# Edits to a minibinder against a Bacillota sigma-70 factor

The starting design is a 78-residue helical minibinder that lies against the target, an RNA polymerase sigma-70 factor from Bacillota, mainly through its first helix. All structures and binding outcomes here are computed, not measured.

Target sequence: MDQETFAVRVEAIKARLYRTAYLYLGSESAALDAVDEAVYQALRALKKLREPEFFETWITRILINECHRELRRRKRFSDEVLPETAGPCEYDTLPLKEAVRCLPEALRLVVVLRFFTGYTQAETAAALNIPQGTVATRQRRALELLRLELGEEEHT

Starting binder sequence: SRGREEALIILDLMEVFDQGELNEESDRKIRDIARRIKALQVTKDNLEALYRTSQAGKKDGLNNEVVQEIYDYLKSQL

Modelled complex:
């Protein structure tokens, strides 16, 4: 795949890459930075892509790695990063998206790819480098946790 | 809250659409969703957003024609 074709294909999916990064990182600027870095890394590694039909899965894996690096960086340098399991979500805005952000990382990745990016179980498994059975198990667990989080009563 | 009830509706739709086939339980869920959407006075724009968020990949769950029929039914209940 040459650079002109690469640019065209990136533009076709850039909005999806951004939405994925935003669900991971919770910040527009951080999501844009992660997408930009992922695109840069993908261009440098383009000759390693043997089958162009897997381009979207391949670049999505690079993006997820960038998001993981940023999340780990935040934990080391953040004065007040919310704990992944104990952090309160912003309750009054975008309840579903906030509940997804509060999921354990392994479950969040599956939900984001399956339902917010529109990937199949097979595509999700390939992007995350896990078995399809693991995708199904994590999906079921994630939906269970989301229902518990969203089903809590509120006082108004 | 309204936002939390909409999120629960999305989860219910995700579960329905991710099944390989419809059955009586799915039918009951779909009718229940219709009542909840009407009770919340969900707009057509919000219903389209719920629909797009609730879709699974094309090959793993209900086929797109069935998903579209369910969406058309829910829209008809507004």

The binder's Ala7, Leu8, Ile10, Leu11 and Met14 cover a nonpolar surface that includes the target's Leu96, Phe115, Leu146 and Leu150. Its Asp12 and Glu15 pair with target Arg147, and its Asp18 with target Arg114. The third helix reaches target Thr120 and Gln121. Every edit is to the binder, and each trial modifies the running best.

## Trial 1: aspartate 12 to tyrosine, aspartate 18 to glutamine

The Tyr12/Gln18 variant behaves as a severely compromised binder in the prediction. The original first-helix aspartates form salt bridges with target Arg147 and Arg114, respectively. The variant cannot be placed reliably, possibly because neutral side chains leave these arginines less well compensated, but neither edit is isolated.

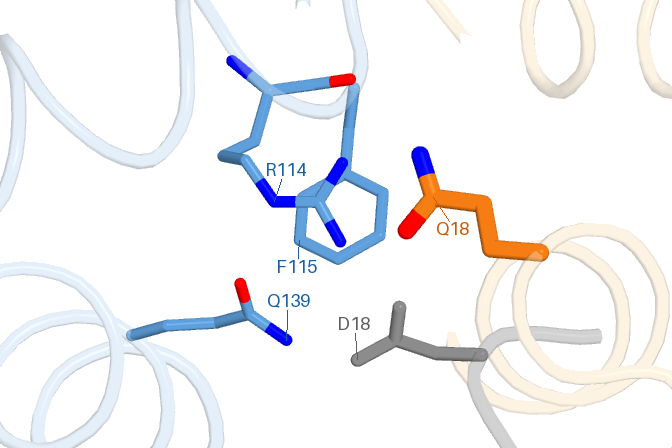
Aspartate 18 to glutamine, overlaid on the earlier pose near Arg114, Phe115 and Gln139, with the old side chain gray, the new orange and target residues blue. Throughout, dashed lines are the polar contacts of just the one model drawn; the text counts only contacts that most of the models share.

## Trial 2: aspartate 60 to glutamate

For this binder, aspartate 60 to glutamate is predicted to help binding. This third-helix position keeps its packing against target Thr120 and Gln121 and its hydrogen bond to the Gln121 backbone. It adds a salt bridge to target Arg114, probably through glutamate's longer reach. The pose shifts: binder Asp18 releases Arg114, and binder Met14 gains target Phe116 and Leu143. The edit is carried forward.

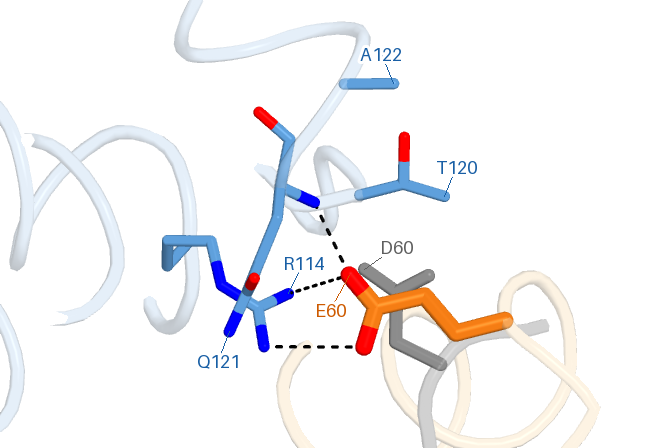
Aspartate 60 to glutamate, with target Arg114, Thr120 and Gln121.

## Trial 3: arginine 28 to lysine, alanine 56 to serine

With Lys28 and Ser56, binding is expected to decrease relative to the running best. Neither side chain at second-helix position 28 holds a target contact. In the third helix, packing on target Gly118 gives way to a hydrogen bond with the target's Thr117 backbone. The pose shifts, and binder Met14 and Asp18 lose target Leu143, which may outweigh the new bond.

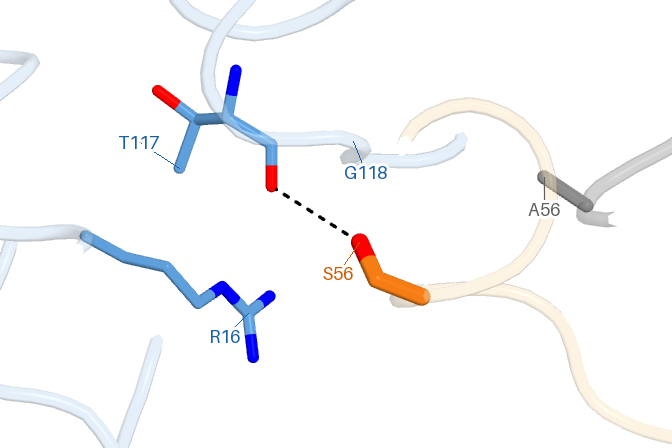
Alanine 56 to serine, with the old binder overlaid on the new pose near target Thr117 and Gly118.

## Trial 4: leucine 11 to arginine

The leucine 11 to arginine variant is modelled as a far poorer binder. Leu11 packs against target Leu143, Leu146 and Arg147, whereas the variant has no dependable pose. A positive charge probably suits neither the nonpolar patch nor the adjacent arginine.

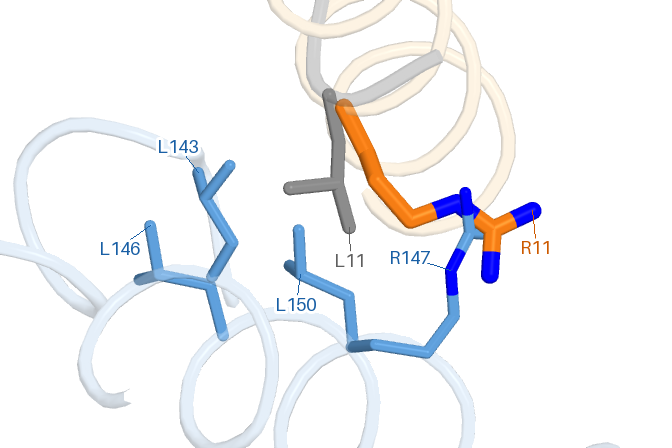
Leucine 11 to arginine, overlaid on the earlier pose near target Leu143, Leu146, Arg147 and Leu150.

## Trial 5: glutamate 48 to tryptophan, alanine 49 to threonine

Together, Trp48 and Thr49 are predicted to help binding. In the third helix, Glu48 has no lasting target contact, whereas Trp48 packs on target Arg16. Thr49, like the alanine, rests on target Phe116. An aromatic ring against arginine is a plausible source of the gain, although the edits are not separated. Both are carried forward.

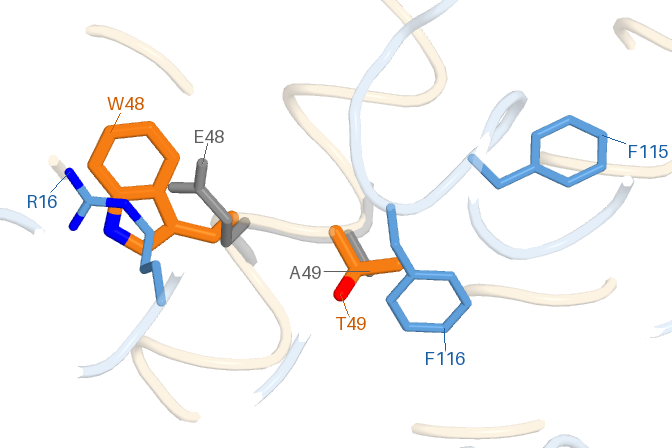
Glutamate 48 to tryptophan and alanine 49 to threonine, with target Arg16, Phe115 and Phe116.

## Trial 6: asparagine 46 to glutamate, leucine 50 to alanine

With Glu46 and Ala50, binding is expected to fall far below the running best. Neither third-helix position engages the target steadily, before or after. Elsewhere, binder Met14 loses target Leu143, and binder Asp18 trades target Arg140 for Arg114. Losing leucine might loosen the binder's own packing, but the contacts establish no cause.

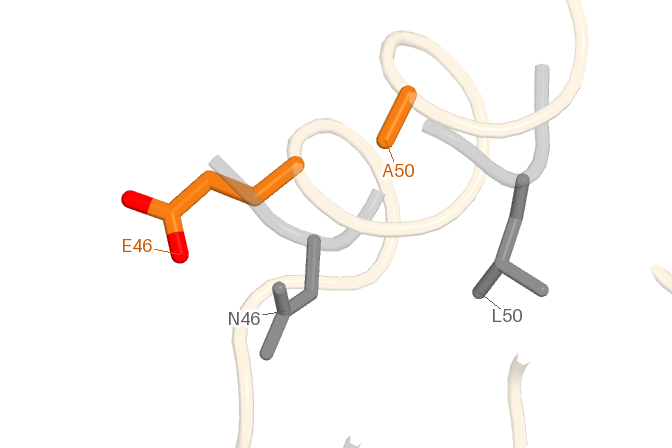
Asparagine 46 to glutamate and leucine 50 to alanine, with the old binder overlaid on the new pose and no target residue close enough to draw.

## Trial 7: glycine 3 to glutamate, asparagine 46 to glutamate

The Glu3/Glu46 variant behaves as a much weaker binder in the prediction. Gly3, early in the first helix, only grazes target Pro95, while Glu3 packs against it. Position 46 still lacks a stable partner. The pose shifts, separating binder Met14 from target Leu143 and binder Asp18 from target Arg140 and Leu143, which may account for the decline.

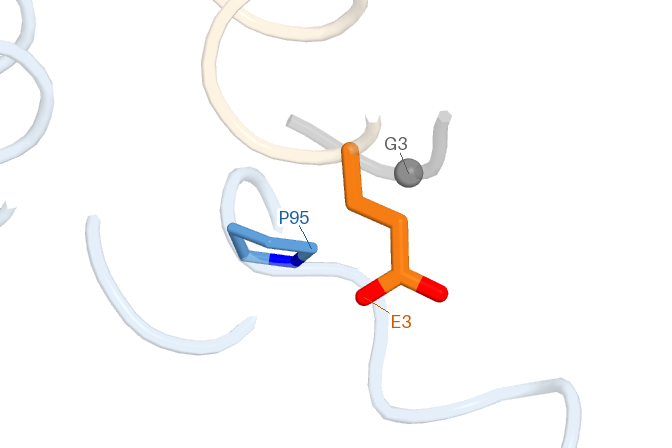
Glycine 3 to glutamate in the double variant, with target Pro95.

## Trial 8: glycine 3 to glutamate

Alone, glycine 3 to glutamate is predicted to be binding-neutral. The glancing contact with target Pro95 again becomes packing, apparently to little benefit. The running best keeps Gly3.

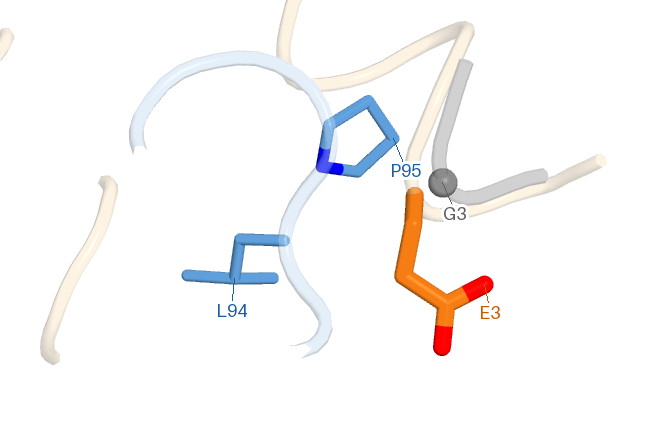
Glycine 3 to glutamate, with target Leu94 and Pro95.

## Trial 9: asparagine 46 to glutamate

With asparagine 46 to glutamate alone, binding is expected to stay level, despite a new salt bridge from this previously unengaged position to target Lys97. The edit is not retained. Glu3 and Glu46 are thus tolerated singly but not together, for reasons the contacts leave unclear.

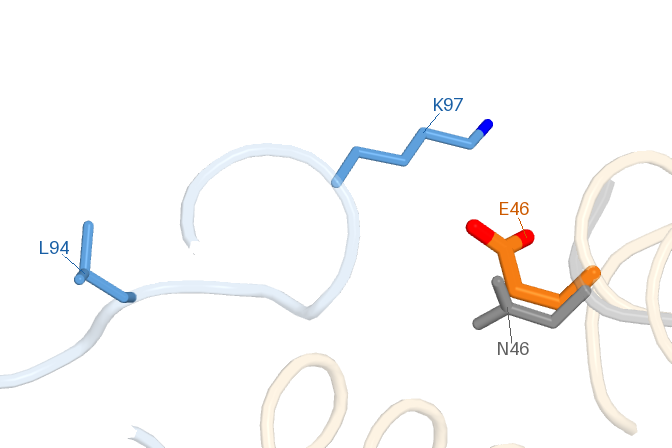
Asparagine 46 to glutamate, with target Leu94 and Lys97.

## Trial 10: aspartate 12 to arginine, tryptophan 48 to glutamate

The Arg12/Glu48 variant is modelled as a heavily compromised binder. Position 12 exchanges its salt bridge with target Arg147 for a close approach of like charges, position 48 loses its packing on target Arg16, and the pose shifts. Either edit could contribute.

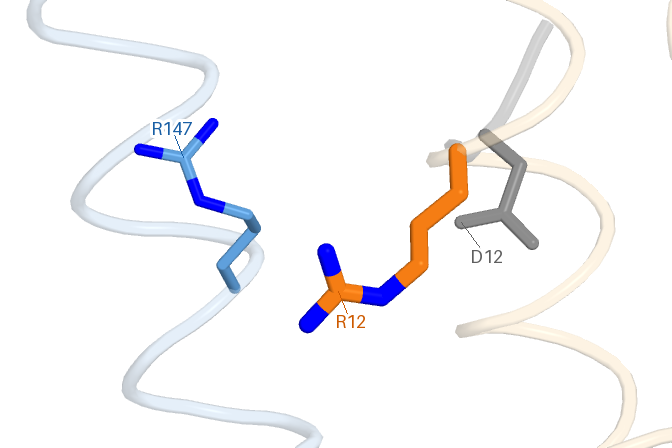
Aspartate 12 to arginine, with target Arg147.

## Trial 11: methionine 14 to isoleucine

Methionine 14 to isoleucine is predicted to hinder binding greatly. Met14 packs on target Phe115, Phe116 and Leu143, but Ile14 misses Phe116. Binder Leu8 also loses target Leu150, though other contacts form. Hydrophobicity alone seems insufficient here, and the shorter, branched isoleucine probably lacks methionine's flexible reach.

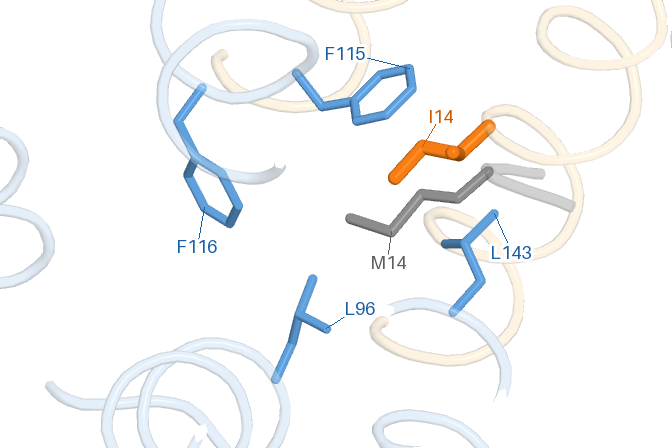
Methionine 14 to isoleucine, with target Phe115, Phe116 and Leu143.

## Trial 12: alanine 56 to methionine

With alanine 56 to methionine, binding is expected to match the running best. Met56 extends the packing from target Gly118 to Arg114 and Phe115. Binder Arg4 and Asp45 meanwhile lose packing on target Glu153 and Arg19, respectively, perhaps offsetting this. Ala56 stays.

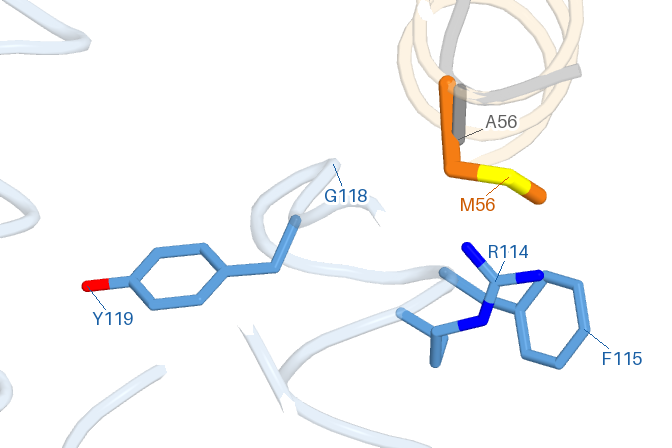
Alanine 56 to methionine, with target Arg114, Phe115 and Gly118.

## Trial 13: alanine 7 to tryptophan, aspartate 12 to tyrosine

The Trp7/Tyr12 variant behaves as a far weaker binder in the prediction, with no reliable placement. Ala7 fits against target Leu96 and Leu150, where tryptophan may be too bulky, and tyrosine cannot supply Asp12's salt bridge to target Arg147. The two effects are not distinguished.

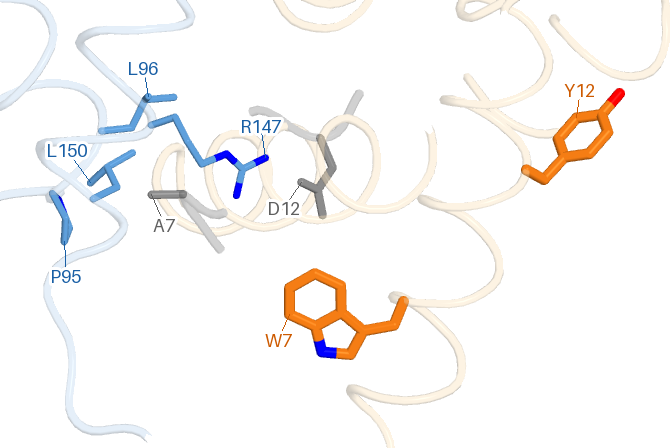
Alanine 7 to tryptophan and aspartate 12 to tyrosine, overlaid on the earlier pose near target Leu96, Arg147 and Leu150.

## Trial 14: arginine 4 to tryptophan

Arginine 4 to tryptophan is computed to be binding-neutral. Arg4 hydrogen-bonds to the backbone of target Leu150 and Gly151 and pairs with target Glu153. Trp4 instead packs on target Pro95, Leu150 and Glu153, apparently an even trade of polar contacts for packing. Arg4 stays.

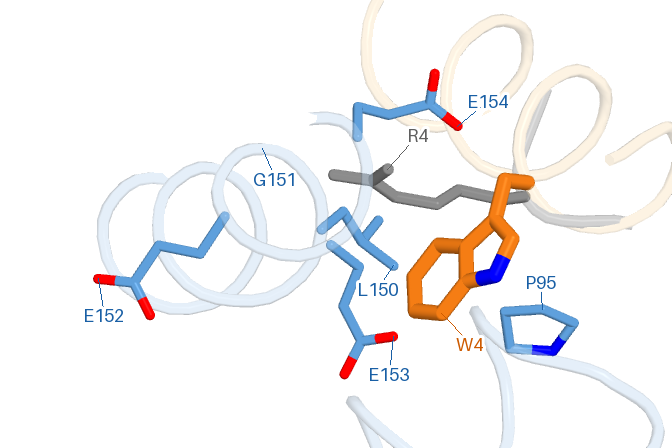
Arginine 4 to tryptophan, with target Pro95, Leu150, Gly151 and Glu153.

## Trial 15: asparagine 46 to phenylalanine, lysine 59 to histidine

With Phe46 and His59, binding is expected to drop sharply. Position 46 has no consistent target contact in either form. Third-helix Lys59 packs on target Thr120 and pairs with target Glu123, whereas the shorter, largely neutral histidine only brushes Thr120. That loss may matter, but Phe46 could also contribute.

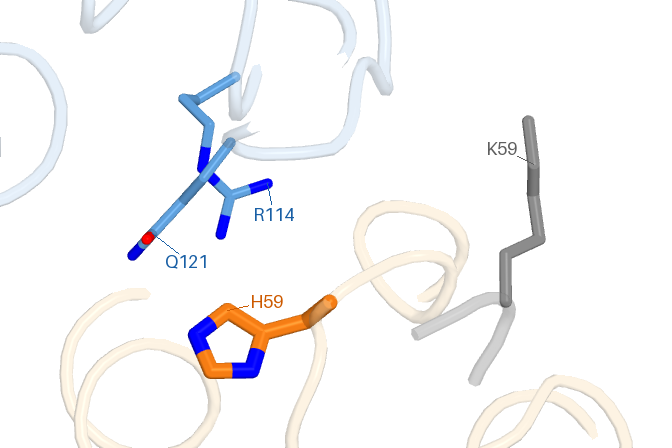
Lysine 59 to histidine, with the old binder overlaid on the new pose near target Arg114 and Gln121.

## Trial 16: leucine 11 to lysine, glutamate 60 to lysine

The Lys11/Lys60 variant is modelled as a severely compromised binder, and its pose is uncertain. One lysine replaces the leucine packed by target Leu143, Leu146 and Arg147, and the other reverses the charge facing target Arg114. Both plausibly hurt, consistent with trials 4 and 2.

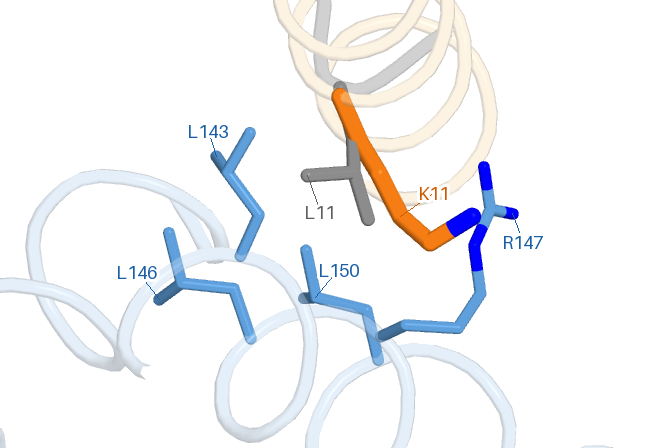
Leucine 11 to lysine, overlaid on the earlier pose near target Leu143, Leu146 and Arg147.

## Trial 17: glycine 3 to serine

Glycine 3 to serine is predicted to be binding-neutral and is not retained. Where glycine skims target Pro95, serine packs on it and hydrogen-bonds to the target's Thr93 backbone. As with glutamate, extra contact here seems to add little.

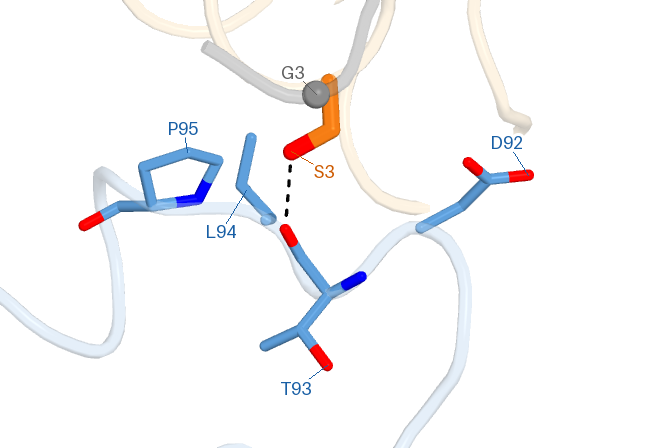
Glycine 3 to serine, with target Thr93 and Pro95.

## What the target wants from a binder

The best design carries glutamate 48 to tryptophan, alanine 49 to threonine and aspartate 60 to glutamate, and is predicted to bind far better than the start, with a confidently modelled interface.

Final binder sequence: SRGREEALIILDLMEVFDQGELNEESDRKIRDIARRIKALQVTKDNLWTLYRTSQAGKKEGLNNEVVQEIYDYLKSQL

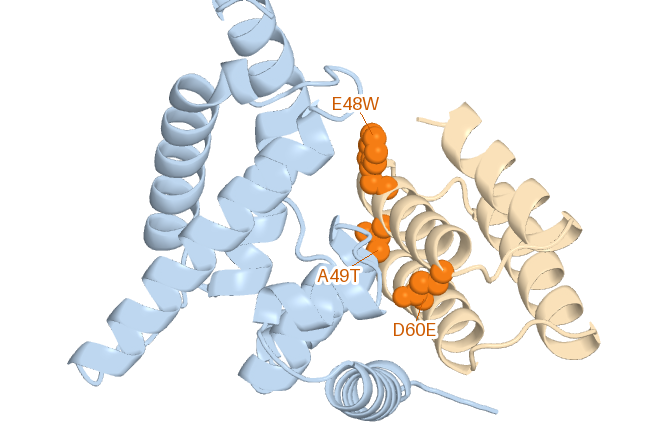
The final complex, with the target pale blue, the binder pale orange and side chains that differ from the start as orange spheres.

On the binder's first helix, the predictions favor nonpolar leucine at position 11 and flexible methionine at 14, which reaches target Phe115, Phe116 and Leu143. Acids at 12, 15 and 18 complement target Arg147 and Arg140, and small Ala7 fits against the target's leucines, although none of these is tested alone.

On the third helix, they favor glutamate at 60 for target Arg114, and Trp48 with Thr49 against target Arg16 and Phe116. Lys59, opposite target Glu123, appears worth keeping. Binder positions 3, 4, 46 and 56 accept certain single edits without predicted gain.

The predictions argue against positive charge at 11, isoleucine at 14 and, less directly, removing acids that face the target's arginines. They also caution against assuming that an added contact improves binding, or that edits tolerated separately remain tolerated together.